Fitting a small helical binder to PssE

The site on PssE from Altererythrobacter posed a problem of mixed chemistry. Exposed leucine, isoleucine and valine side chains lay close to lysine, arginine and bare backbone, so a binder had to cover greasy surface without stranding the polar groups beside it. All structures and binding outcomes described here were computed, and none was measured.

The target sequence was: MILVTVGTQLPFDRLVQAMDAIQPGLGIEVIAQNWTGSYQPQNIAVQERFGPAEFEQLARHAALIVAHAGIGSVLTARRLGKPIVLMPRTAGFGEHRSDHQLATARKLVGKPGVFIAMDEAELPGAIAKGLAAGDISTAENRGARQLVDAVAEFIHEGGTR

The starting binder, 63 residues long, was: MTKKEKSFMKRLRGFQKIADENGGKLSRENEKRFIDLRNEVFSYVDEQGSDELFEAVLRFFTQ

Folding the sequences together gives this model.
Amino acid sequence: MILVTVGTQLPFDRLVQAMDAIQPGLGIEVIAQNWTGSYQPQNIAVQERFGPAEFEQLARHAALIVAHAGIGSVLTARRLGKPIVLMPRTAGFGEHRSDHQLATARKLVGKPGVFIAMDEAELPGAIAKGLAAGDISTAENRGARQLVDAVAEFIHEGGTR
Amino acid sequence: MTKKEKSFMKRLRGFQKIADENGGKLSRENEKRFIDLRNEVFSYVDEQGSDELFEAVLRFFTQ
Repeated sequence: MILVTVGTQLPFDRLVQAMDAIQPGLGIEVIAQNWTGSYQPQNIAVQERFGPAEFEQLARHAALIVAHAGIGSVLTARRLGKPIVLMPRTAGFGEHRSDHQLATARKLVGKPGVFIAMDEAELPGAIAKGLAAGDISTAENRGARQLVDAVAEFIHEGGTR
Repeated sequence: MTKKEKSFMKRLRGFQKIADENGGKLSRENEKRFIDLRNEVFSYVDEQGSDELFEAVLRFFTQ
């Protein structure tokens, strides 16, 4: 399955709608966490949010994570050794106050297991690359600090709950 | 990094030091404070944080 997350700060209907349109050609189950988004998908399952344990289980079983370009999503993918496709929000679509996520995405180009789709037209190619890459080596092989490991279980979304 | 951003990292490292001194654990109260700080830092990074802060936070949580 593919897990889509938009975080818990802002909706991102452009991403959810794009994944809905792409899903029939993929033939892979897609589950999206869409926050306060209003788009009603035809081909994918959506839920506003998942509890921490449920999100962890979905991410752990995912073949690919597709997300907004947020640091929480990147950290989740790295911790779990999952490939991730990032699509940045843009100010031009009213999705963010600035193009800060575009800058974040550019910073991540070339990092292991990270694939960038600058817009929805690039999503199919980035998804294909992410699925082909498979799981990657993670911080588990680096002897991470105990606090970081213990608290990392709760790092899967921004915002309160 | 700005003064605010340096303070974020100092506060994150402060919780790491407390946990290191206590078998990798935080008290229930300090765990809530750490989670609140983490959420604040992630929101700041995603909305306006410098490239230096992004890398510092990424490194802190993946080292």

The binder's second and third helices gathered around target I71 and L75, while its first helix and the following loop covered target L147. Each round applied one or more swaps to the running best, initially this design. Residues below belong to the binder unless marked as the target's.

Round 1 tried Q16M/F34Y/F60Y. Q16 had packed on target L147, F34 had grazed target L147 and V151, and F60 had grazed target R145 and V148. Modeling suggested that the binder lost much of its affinity, and it found no reliable placement. The added hydroxyls may have suited these largely nonpolar surroundings poorly, but no swap could be blamed individually.

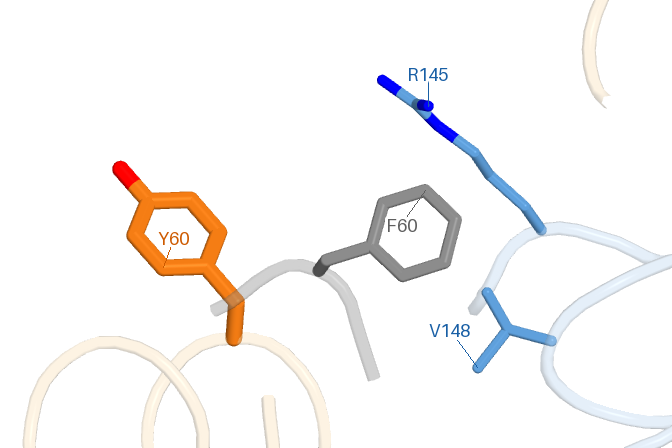
F60Y near target R145 and V148, overlaid on the earlier pose, with the old side chain gray, the new one orange and target residues blue. Dashes in these pictures mark polar contacts in a single prediction; the text follows the consensus of the predictions, so the two can differ.

Round 2 tried L26F, at a loop leucine resting on target L147. Predicted affinity was about level with the running best, which stayed in place. The phenylalanine packed on target V151 instead and the pose shifted, apparently trading one hydrophobic contact for another.

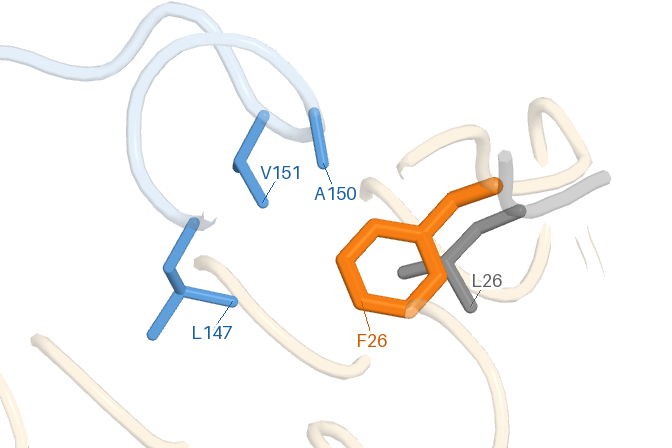
L26F with target L147, A150 and V151.

Round 3 tried F54V in the third helix, where the ring had lain against target I71, T104, K107 and L108. The binder bearing valine was predicted to engage the target about as tightly as before, and was not kept. Valine only brushed target I71 and K107, but L58 now reached target I71 and L108, and R38 reached target V151. These contacts may have compensated for the lost ring.

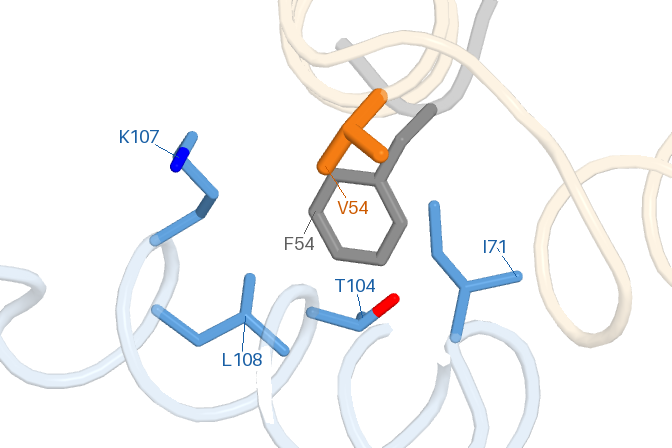
F54V with target I71, T104, K107 and L108.

Round 4 tried L58Y, a turn further along, where leucine had packed on target L75 and R78. The modeled interaction gained strength, and this variant became the running best. Tyrosine kept the contact with target L75 and extended to target K111. A broad ring with a polar tip probably suited this border between hydrophobic and basic residues.

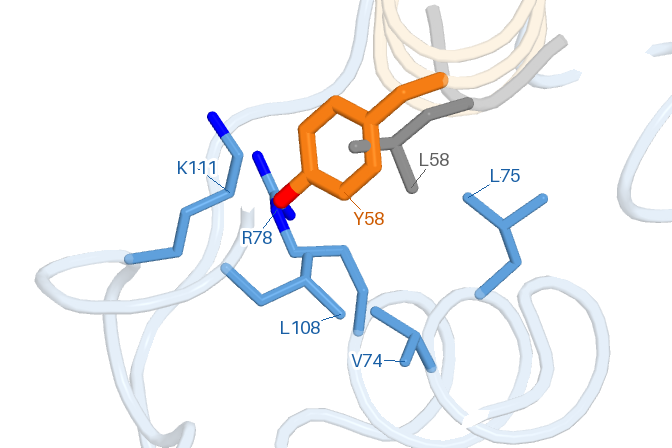
L58Y with target V74, L75, R78, L108 and K111.

Round 5 tried K25R, at a loop position with no lasting target contact. Predicted binding stayed about where it was, and the lysine was retained. Arginine found no steady partner either, so one unengaged positive charge had replaced another.

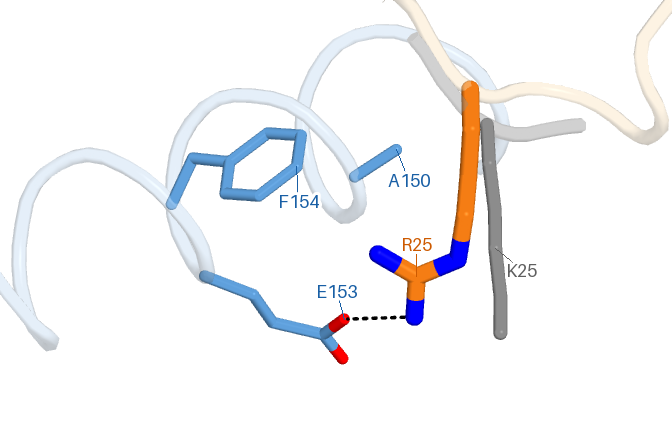
K25R with target A150, E153 and F154.

Round 6 tried F15Y/D46E/E47I. F15 had brushed target L147, and E47 had skirted target Q9 and the stretch from H96 to H100. D46 had packed on target G70 and hydrogen-bonded to the backbone of target I71. Modeling suggested a loss of affinity, and the variant was dropped. E46 preserved both aspartate contacts, Y15 had no steady contact, and I47 only grazed target H96 and H100. These modest changes did not clearly explain the loss.

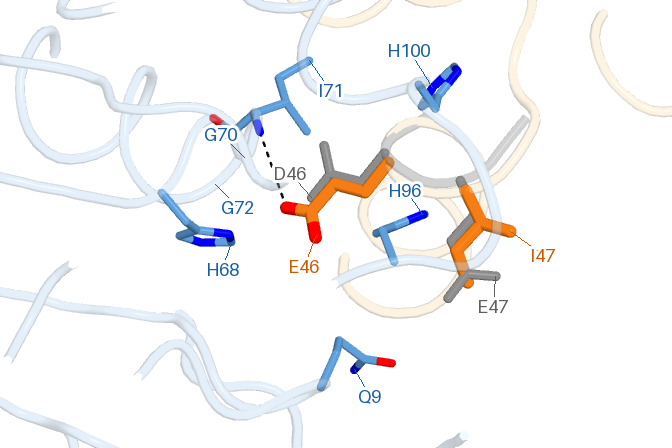
D46E and E47I with target Q9, H68, G70, I71, G72, H96 and H100.

Round 7 tried S7N/S43K/F54Q. S7 had made no steady contact, S43 had hydrogen-bonded to target Q9, and F54 still lay on target I71, T104, K107 and L108. Predicted affinity increased, and all three swaps joined L58Y in the running best. N7 remained unengaged, and K43 merely brushed target Q9 and G158. Q54 packed on target K107 and L108 and hydrogen-bonded to the backbone of target T104. An amide able both to pack and to bond offered a plausible explanation, though it was never tested alone.

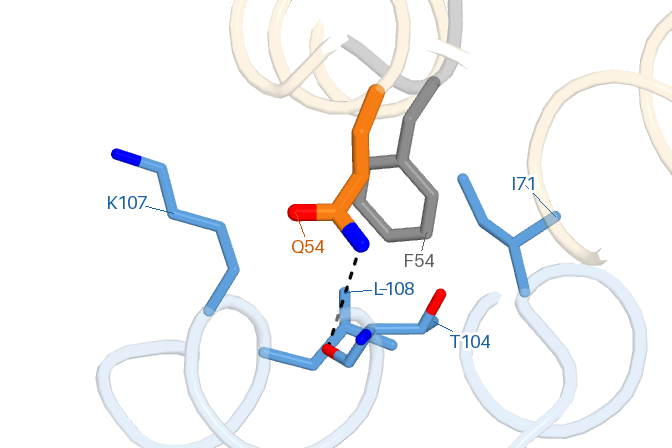
F54Q with target I71, T104, K107 and L108.

Round 8 tried A19E/R38S/F61L. A19 by now had no steady contact, R38 had grazed target V151 and A152, and F61 had packed on target L75. The binder bearing these swaps was predicted to engage far less tightly, with no dependable pose, and was discarded. Leucine may have covered target L75 less well, or the new glutamate may have sat badly near the hydrophobic surface.

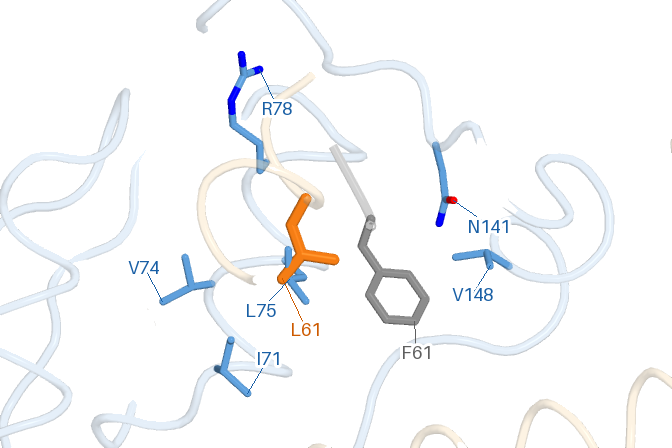
F61L overlaid on the earlier pose, with target I71, V74, L75, R78, N141 and V148.

Round 9 tried G24A/E47K/Y58S. G24 had lightly touched target A144 and Q146, and E47 target S98 and H100. Y58 had packed on target L75 and K111 and, in the running best, also hydrogen-bonded to target R78. The modeled interaction weakened greatly, leaving the pose uncertain and the running best unchanged. Serine was probably too short to replace tyrosine, although the other swaps could have contributed.

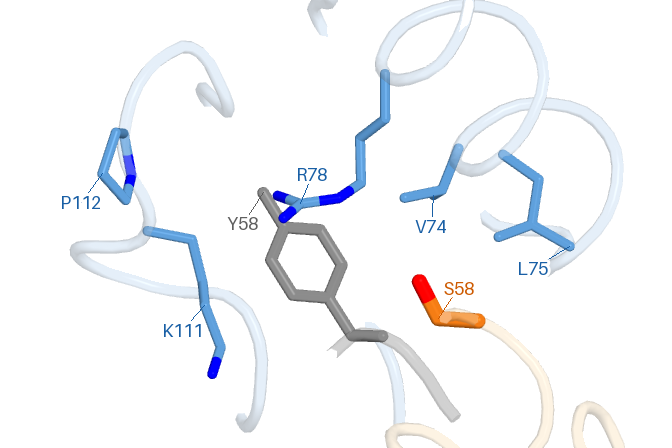
Y58S with target V74, L75, R78, K111 and P112.

Round 10 tried G24T/D46T/Q48T. G24 had grazed target A144 and Q146, Q48 had grazed target H100, and D46 had sat on target G70 while bonding to the backbone of target I71. Predicted binding got much worse, no trustworthy pose emerged, and the swaps were rejected. A carboxylate suits the exposed backbone amides at the start of a helix, and threonine may have been a poor substitute. Replacing the glycine could also have strained its loop.

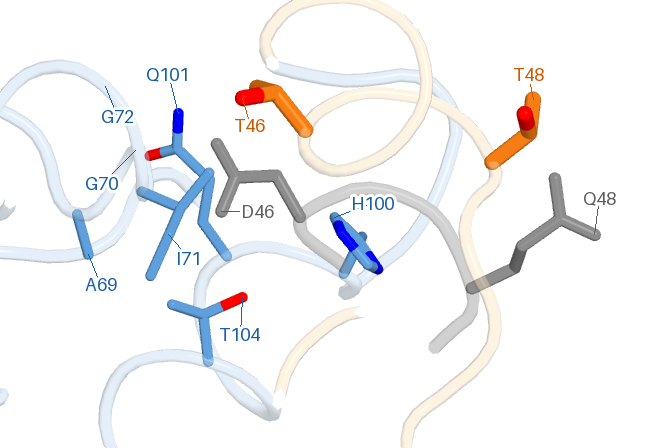
D46T and Q48T with target A69, G70, I71, G72, H100, Q101 and T104.

Round 11 tried E31Q/F34P/Y58F. E31 had lacked a steady partner, F34 had come to pack on target L147, and Y58 had spanned target L75, R78 and K111. Modeling suggested a large loss of affinity, with no settled pose, and nothing was kept. Phenylalanine lacked the hydroxyl for bonding to target R78, but proline probably disturbed the second helix, so the hydroxyl's value remained unknown.

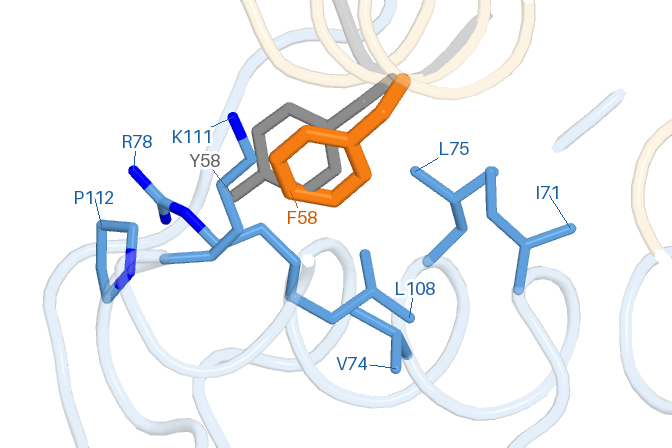
Y58F overlaid on the earlier pose, with target I71, V74, L75, R78, L108, K111 and P112.

Round 12 tried F34M/N39E/F42W, all in the second helix. F34 had rested on target L147, N39 had brushed target H156, and F42 had packed on target I71, G72 and L75. Predicted affinity fell steeply, the placement became unreliable, and the running best stood. Target G72, having no side chain, lets a ring approach closely, and tryptophan may have overfilled that space. The accompanying swaps left this unproven.

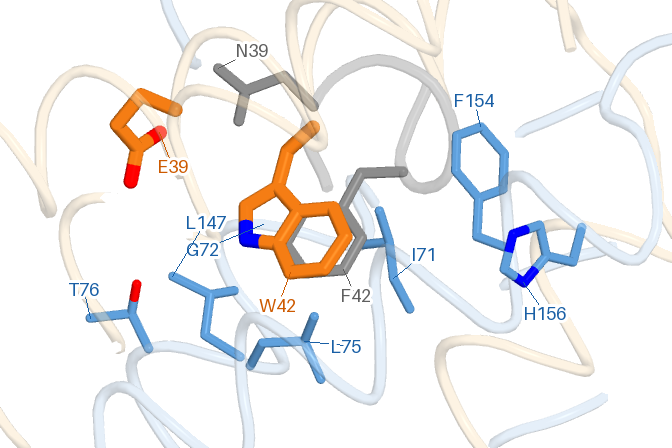
F42W and N39E with target I71, G72, L75, T76, L147, F154 and H156.

Round 13 tried L26I, again at the leucine on target L147. The binder bearing isoleucine was predicted to hold about as tightly as the running best, and was not adopted. I26 made only glancing contact with target L147, while E47 gained packing on target H96. As with phenylalanine, the position seemed tolerant of another hydrophobic shape.

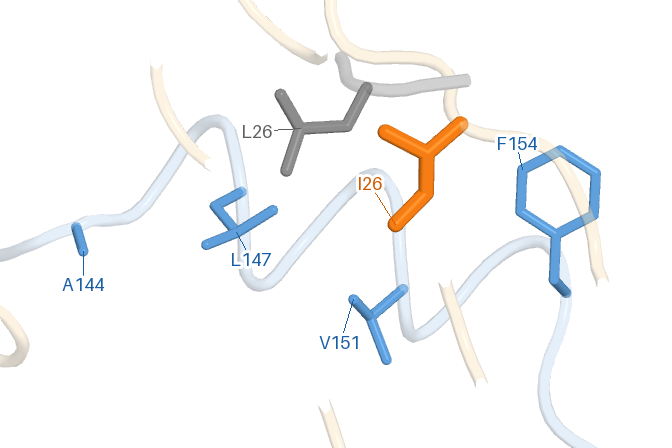
L26I with target A144, L147, V151 and F154.

Round 14 tried E31K, reversing a charge in the second helix that had no steady target contact. The modeled interaction roughly kept its strength, and the glutamate stayed. Lysine packed on target F154, the pose shifted, and Q63 formed a backbone-to-backbone hydrogen bond with target G143. The new contacts evidently brought no net advantage.

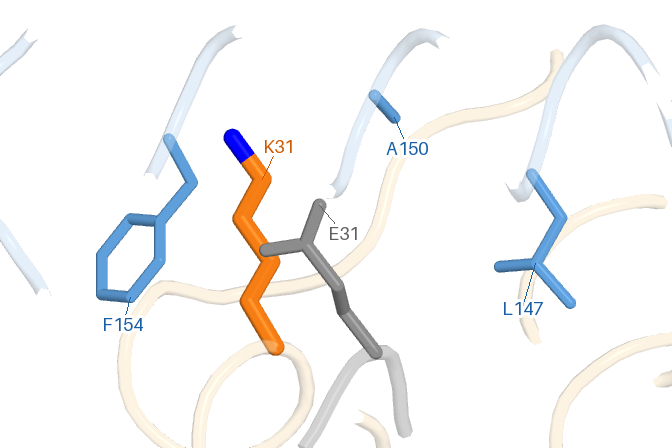
E31K with target L147, A150 and F154.

Round 15 tried E31Q/F34N/F61E. E31 had been unengaged, whereas F34 had covered target L147 and F61 target L75. Predicted binding got far worse, without a credible pose, and the variant was set aside. Putting polar groups in place of both rings probably removed hydrophobic packing and made these leucines costly to bury.

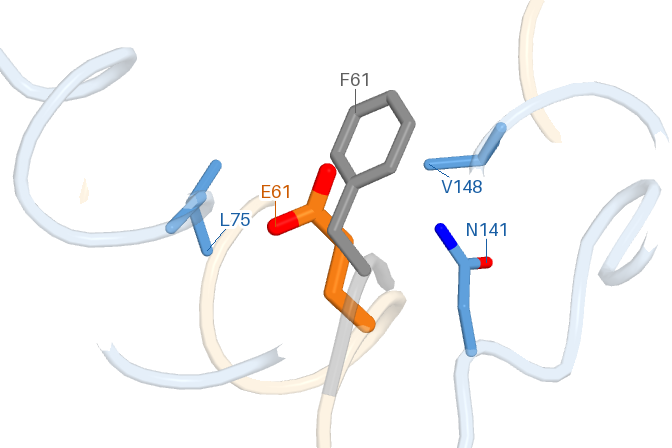
F61E overlaid on the earlier pose, with target L75, N141 and V148.

Round 16 tried A19M, at a first-helix alanine without lasting target contact. Modeling suggested that the binder retained about the same affinity, so the swap was not carried forward. Methionine reached target L147, but L26 and F34 already packed there, perhaps leaving little to gain.

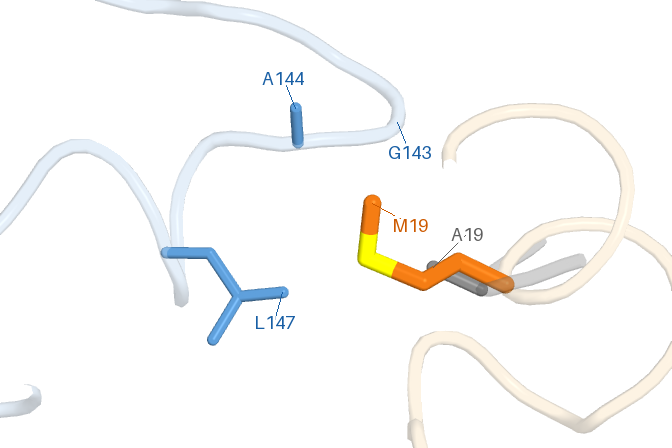
A19M with target G143, A144 and L147.

Round 17 tried D20N/R38P/Y58H. D20 had made no steady contact, R38 had grazed target V151 and A152, and Y58 had packed on target L75 and K111 while bonding to target R78. Predicted affinity decreased sharply, no firm pose was found, and the swaps were dropped. Histidine offered a smaller, more polar ring, but a proline in the middle of the second helix could have sufficed to explain the loss.

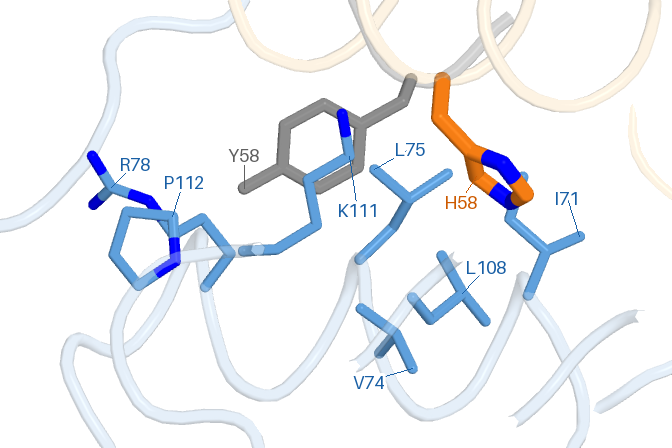
Y58H overlaid on the earlier pose, with target I71, V74, L75, R78, L108, K111 and P112.

Round 18 tried L26F/F34R/E47F. L26 and F34 had both packed on target L147, and E47 had brushed target S98 and H100. The binder bearing these swaps was predicted to engage far more weakly, could not be placed with confidence, and was rejected. L26F alone had been tolerated in the starting design, so suspicion fell on the other swaps, particularly the charged arginine beside a target leucine.

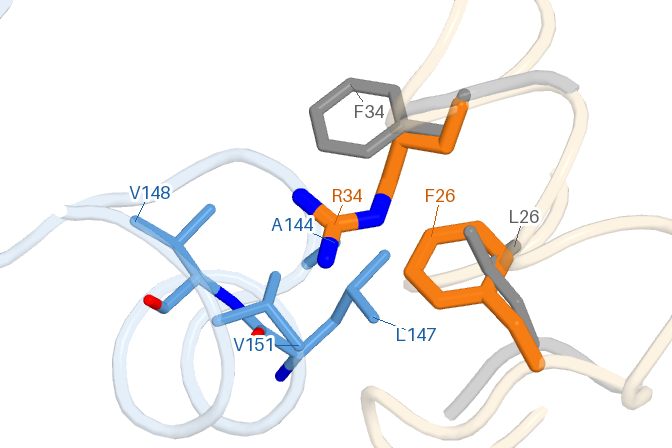
F34R and L26F overlaid on the earlier pose, with target A144, L147, V148 and V151.

The best design overall was the one from round 7, carrying S7N/S43K/F54Q/L58Y. Its interface was modeled with confidence, and it was predicted to bind far better than the start.

Its sequence was: MTKKEKNFMKRLRGFQKIADENGGKLSRENEKRFIDLRNEVFKYVDEQGSDELQEAVYRFFTQ

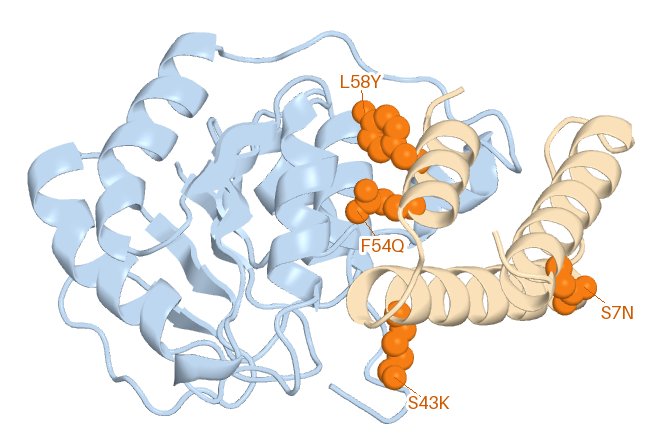
The final complex, with the target pale blue, the binder pale orange and side chains differing from the start as orange spheres.

The predictions favored a hydrophobic center, with F42, V45 and V57 on target I71 and with F42, Y58 and F61 on target L75. On a second patch, L26 and F34 covered target L147 and I35 covered target V151. At the rim they favored side chains that combined packing with polar bonding: tyrosine at 58 toward target R78 and K111, the only gain traced to a single swap, and, less certainly, glutamine at 54 toward the backbone of target T104. D46 bonded to the backbone of target I71, the backbone of V45 bonded to target H100, and the acidic D51 and E55 met target K107 and K111, the latter pair in a salt bridge.

The predictions argued against replacing the rings at 34 and 61, enlarging F42, shrinking Y58, replacing G24 or putting proline in the second helix, although each warning came from swaps made in combination. Extra contacts at the edges, from positions 19 and 31, brought no predicted gain.